Engineer: The target is an SIS domain-containing protein from an Oscillospiraceae bacterium: MNAKQYLDSMIDLIGRSDTEKLDDAADMIADTLKKRNAIFVTGNGGSAATANHFVADFGKNVVKGNENRPRVMSLCCNMAAVTAYANDEGYENAFSRQLTNWMEAGDLLIVISASGNSPSVLEACNMAHGKGGKVIAMTGFSGGKLKEISDICLHADDTAYETVEDAHSVFCHLLVSLLKERTMQ

The starting design is a 66-residue minibinder: MSIMEVVEELLYYPDDPGIYAELAEMAKDNPELLEALRALKRAEKGSDEWYDAQYRIIKLAQKQAQ

How does it sit?

Analyst: Every structure and outcome here is predicted from modeled complexes, not measured. The binder rests helices 1 and 4 against a mostly helical patch. On helix 1, E8 forms a salt bridge with target K131, L11 lies against target M127, and Y12 meets target R97 and T100. On helix 4, D48 and D52 face target K145, Y51 and Q54 hydrogen-bond to target N126, and Y55, I58 and Q62 line the surface around target I149 and H129.

Engineer: What happens with W50Y, Y51G and D52W, together on helix 4?

Analyst: The calculation strongly disfavors them, and no reliable pose emerges. Glycine removes the Y51 ring that covers target L122 and E123, while tryptophan cannot keep the salt bridge from D52 to target K145. W50 only grazes target E123. The edits come together, so none can be singled out.

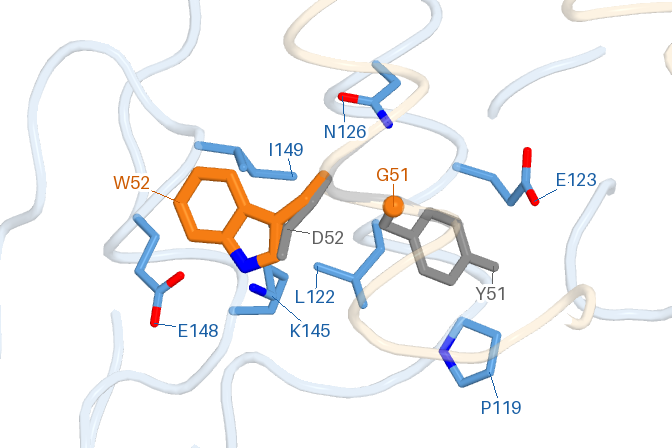
Y51G and D52W, laid onto the earlier pose near target L122, E123 and K145, with old side chains gray, new ones orange and target residues blue. In every panel, a dashed line is a polar contact in that particular model; only those that persist from model to model count as bonds in the text.

Engineer: And M4L on helix 1, with Y51W and Y55F on helix 4?

Analyst: That variant underperforms in silico. W51 spreads over target P119, L122, E123 and K145 but lacks the tyrosine's hydrogen bonds to E123 and N126, a possible cost. F55 still meets target I149, and L4, like the methionine, just brushes target G130. Elsewhere, L11 gains target N126, while D48 loses its packing against target K145 and I58 against target G130.

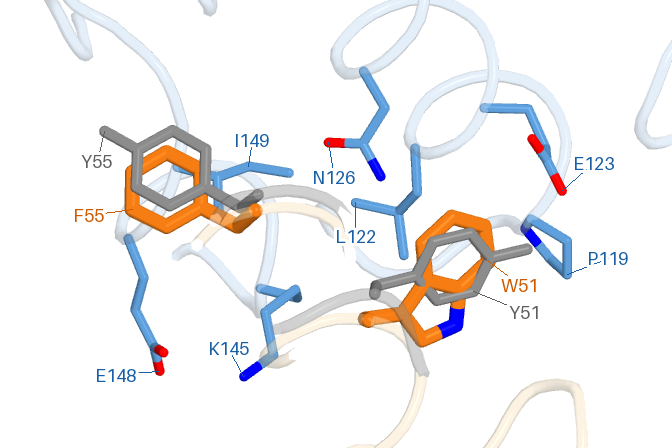
Y51W and Y55F beside target P119, L122, E123 and I149.

Engineer: The next step is E8D alone, on helix 1.

Analyst: It is far inferior by the score, with no dependable placement. E8 both lies against target K131 and pairs with its charge. Aspartate keeps the negative charge but is one carbon shorter, which suggests that reach matters.

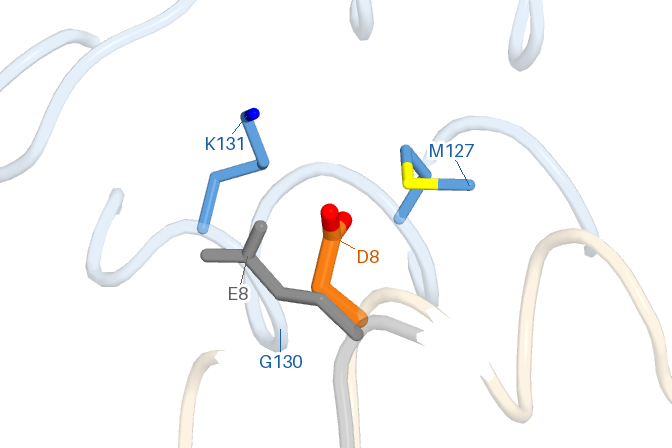
E8D near target M127, G130 and K131.

Engineer: What about E8K?

Analyst: It is also heavily disfavored by the calculation, and the pose is uncertain. Lysine has length, but it would put a positive charge beside target K131, presumably trading attraction for repulsion. The starting design remains the parent sequence.

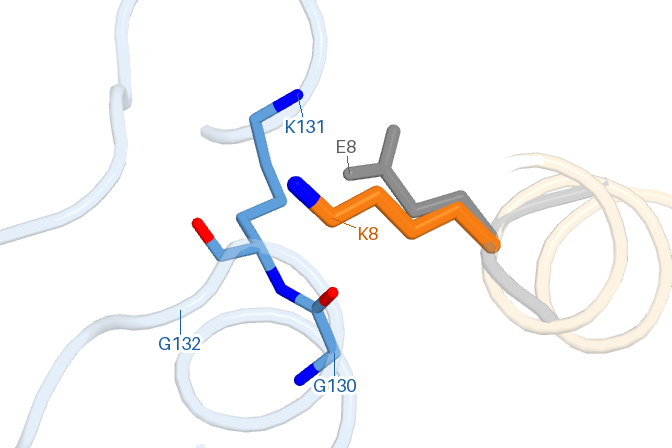
E8K, laid onto the earlier pose near target K131.

Engineer: How does Y51L fare on helix 4?

Analyst: It underperforms badly in silico, without a convincing pose. Y51 packs against target L122 and E123, hydrogen-bonds to E123 and makes a backbone hydrogen bond with target N126. Leucine is hydrophobic but offers neither ring nor hydroxyl, so this site probably needs more than a greasy side chain.

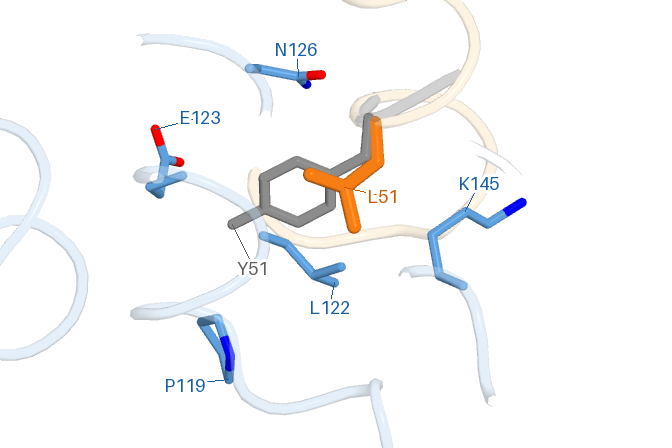
Y51L, laid onto the earlier pose by target L122, E123 and N126.

Engineer: Now Y12E on helix 1, with Q54K and I58V on helix 4?

Analyst: By the score, this is much inferior, and the binder finds no clear position. Glutamate removes the ring lying against target R97 and T100, lysine replaces the amide bonded to target N126, and valine shortens a side chain resting on target N126, H129 and G130. Any of these could contribute.

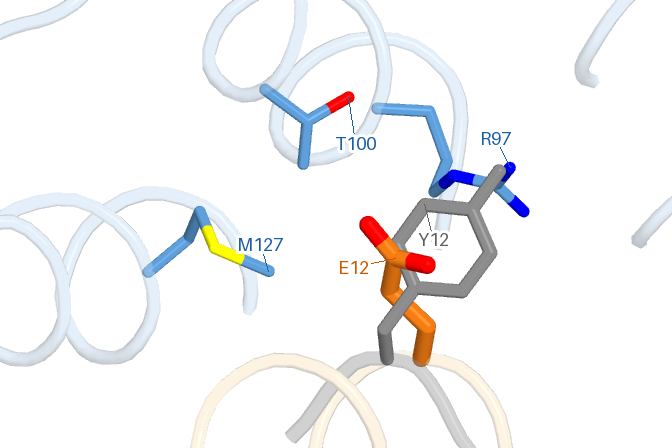
Y12E beside target R97, T100 and M127.

Engineer: What does L11M do on helix 1?

Analyst: The calculation disfavors it. Methionine keeps the leucine's contact with target M127 and also reaches target N126, so the contacts don't explain the decline. Touching more of the target is not necessarily a gain.

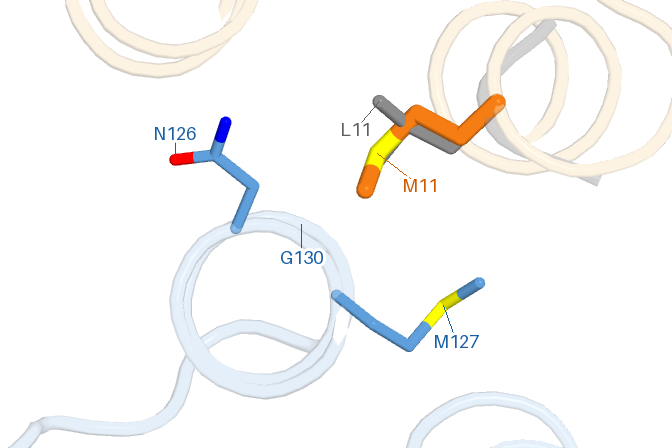
L11M near target N126, M127 and G130.

Engineer: And Y12N, next door?

Analyst: It underperforms the parent sequence in silico, and its placement is unreliable. Y12 makes a backbone hydrogen bond with target R97 and packs against both R97 and T100. A small amide probably cannot replace the broad surface of the ring.

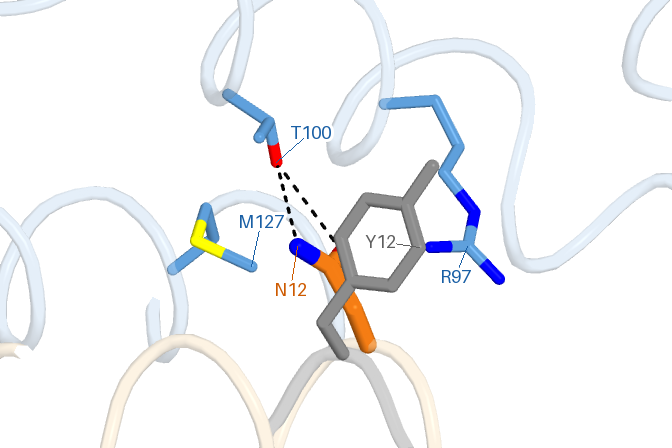
Y12N beside target R97 and T100.

Engineer: Suppose helix 4 takes D48E, Y51W and I58Q.

Analyst: The result is far inferior by the score, with no trustworthy pose. E48 lengthens the acid facing target K145, W51 again removes the tyrosine hydroxyl, and Q58 puts a polar group where isoleucine packs by target H129 and G130. The earlier W51 variant keeps a pose, so tryptophan alone may not account for this.

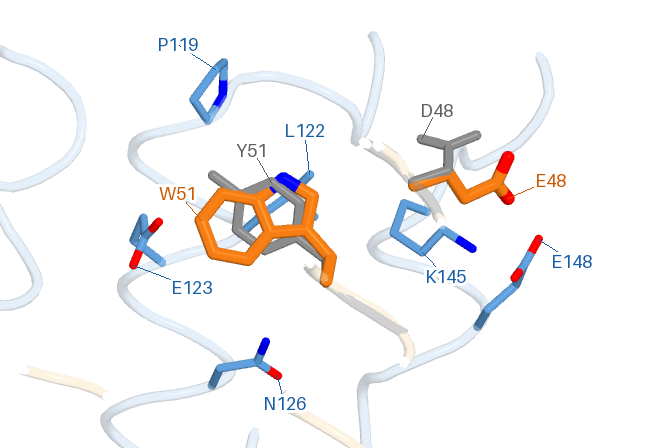
Y51W and D48E, laid onto the earlier pose near target E123, K145 and E148.

Engineer: How about Y55L, also on helix 4?

Analyst: It is favored by the calculation. The tyrosine packs against target I149, whereas leucine meets both I149 and H129, and binder W50 now rests against target E123. A compact, branched side chain seems to fit this spot better than the ring. The Y55L variant becomes the parent sequence.

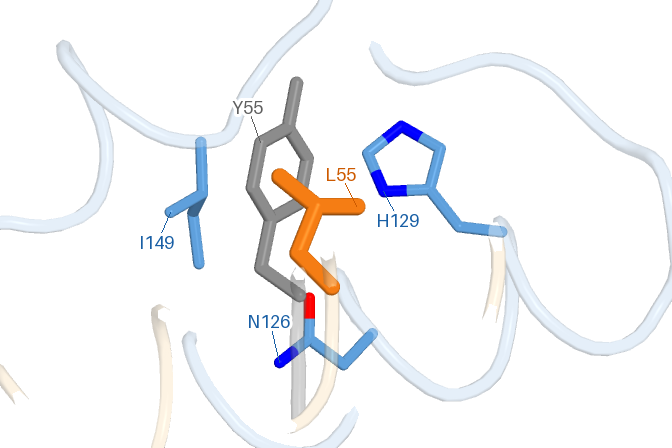
Y55L near target N126, H129 and I149.

Engineer: From there, what do D48E, D52V and Q62W do on the same helix?

Analyst: Together they outperform the parent sequence in silico. W62 keeps the glutamine's hydrogen bond to the backbone of target H129 and adds packing against G132, in a target loop. V52 gives up the salt bridge with target K145 and only skims target E148 and I149, but it removes a negative charge near E148. E48 packs against K145 and now E148, though it brings its own like charge close to the latter.

Binder G46, in a loop, also gains a backbone hydrogen bond with target K145, Y51 reaches target I149, and W50 loses its packing against target E123. No edit can take the credit alone, and all three join L55 in the parent sequence.

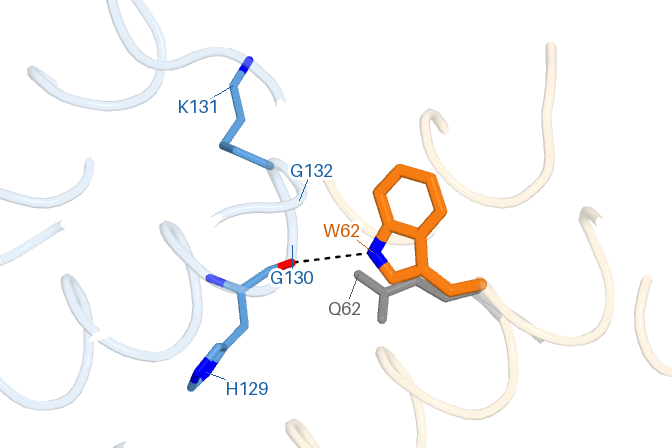
Q62W beside target H129, G130, K131 and G132.

Engineer: Then Y12E on helix 1, with L55Y and W62R on helix 4?

Analyst: The calculation disfavors that by a wide margin and gives no firm pose. The ring against target R97 goes again, position 55 reverts to the less favored tyrosine, and flexible, charged arginine replaces the tryptophan on target G132. Both variants carrying Y12E fall sharply, though neither isolates it.

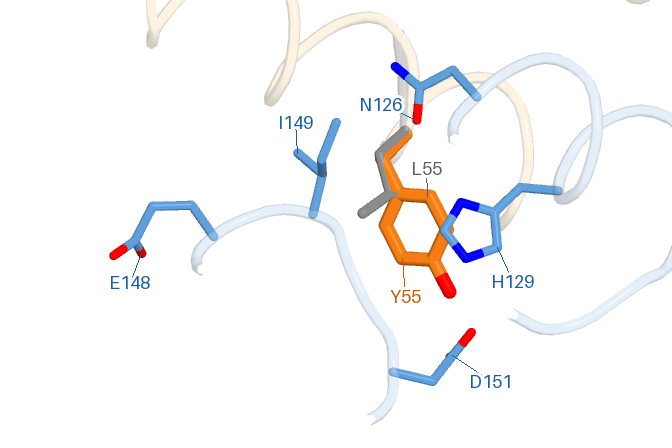
L55Y, laid onto the earlier pose near target H129 and I149.

Engineer: What about L11S on helix 1?

Analyst: It greatly underperforms in silico, leaving the pose unresolved. Leucine gives target M127 a hydrophobic partner, and serine is probably too small and polar for that role.

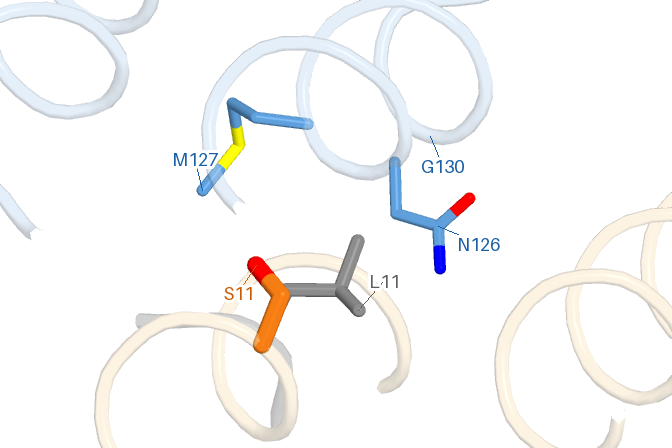
L11S, laid onto the earlier pose beside target M127.

Engineer: And E8P on helix 1, with E48L and V52P on helix 4?

Analyst: That combination is markedly inferior by the score, with no credible placement. P8 removes the salt bridge to target K131, and L48 removes the acid beside target K145. V52 makes little contact, but proline lacks the backbone NH that a helix relies on, so either proline might also distort the binder.

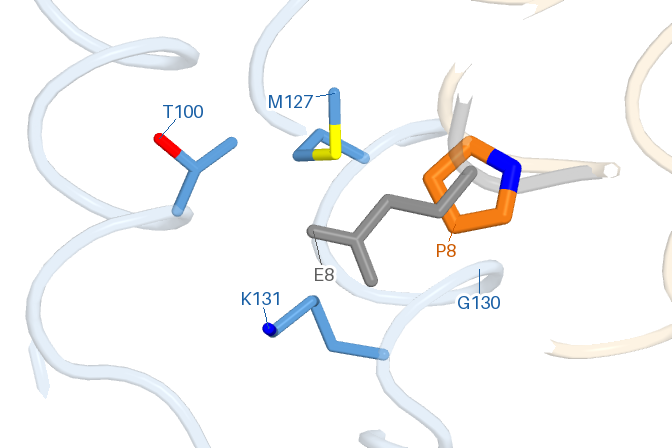
E8P, laid onto the earlier pose near target M127 and K131.

Engineer: Does I19V, on helix 2, change anything?

Analyst: It comes out about level by the score. Neither isoleucine nor valine keeps a lasting contact with the target, which fits a conservative change away from the interface. The parent sequence retains I19.

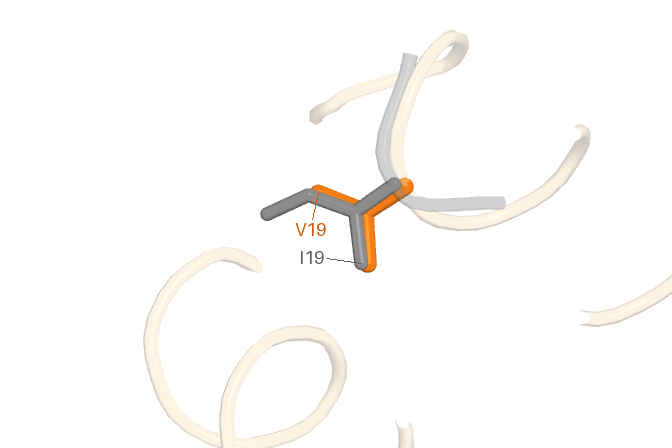
I19V, with no target residue close enough to be drawn.

Engineer: What of L11D on helix 1, with W50Y and Q54K on helix 4?

Analyst: They are strongly disfavored by the calculation, and no pose is well supported. Aspartate would press a charge against hydrophobic target M127, lysine replaces the amide bonded to target N126, and Y50 alters a marginal contact with target E123. The L11S result makes position 11 a suspect, but the other edits are never tested alone.

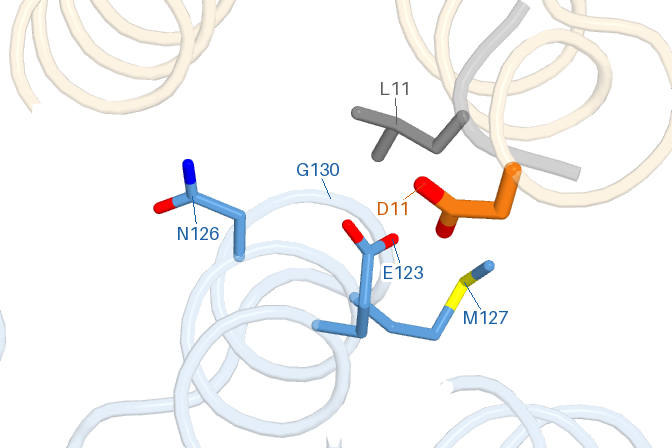
L11D, laid onto the earlier pose near target N126 and M127.

Engineer: Which design is best overall?

Analyst: The one carrying D48E, D52V, Y55L and Q62W is far superior to the start by the score, and its predicted interface is confident.

Its sequence is: MSIMEVVEELLYYPDDPGIYAELAEMAKDNPELLEALRALKRAEKGSEEWYVAQLRIIKLAWKQAQ

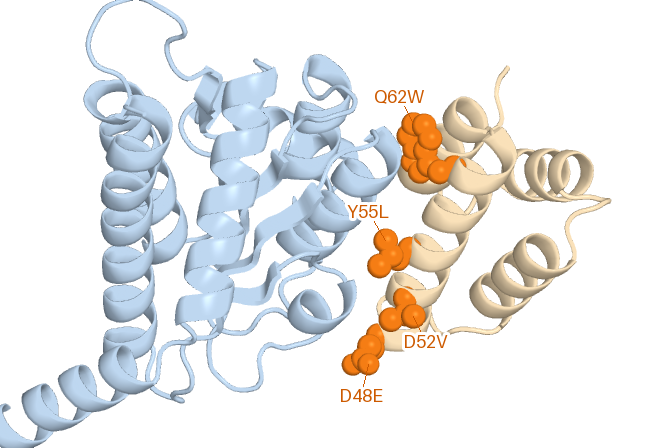
The whole final complex, with the target pale blue, the binder pale orange and side chains that differ from the start as orange spheres.

Engineer: So what does this target want from a binder?

Analyst: On helix 1, the predictions favor a full-length acid, E8, for target K131, a leucine at 11 for target M127, and the Y12 ring against target R97 and T100. On helix 4, they favor Y51, which offers both packing and hydrogen bonding around target L122, E123 and N126, and compact L55 against target H129 and I149. E48, V52 and W62 are favored as a set, suggesting that an acid at 52 is dispensable and that there is room for a large ring by target G132. The Q54 amide at target N126 and hydrophobic I58 by target H129 and G130 complete the interface, though their evidence comes only from combined edits.

The predictions argue against shortening or reversing the charge at 8, putting serine or methionine at 11, and replacing the tyrosines at 12 or 51. Prolines within the contacting helices also look risky, although they appear only in combination.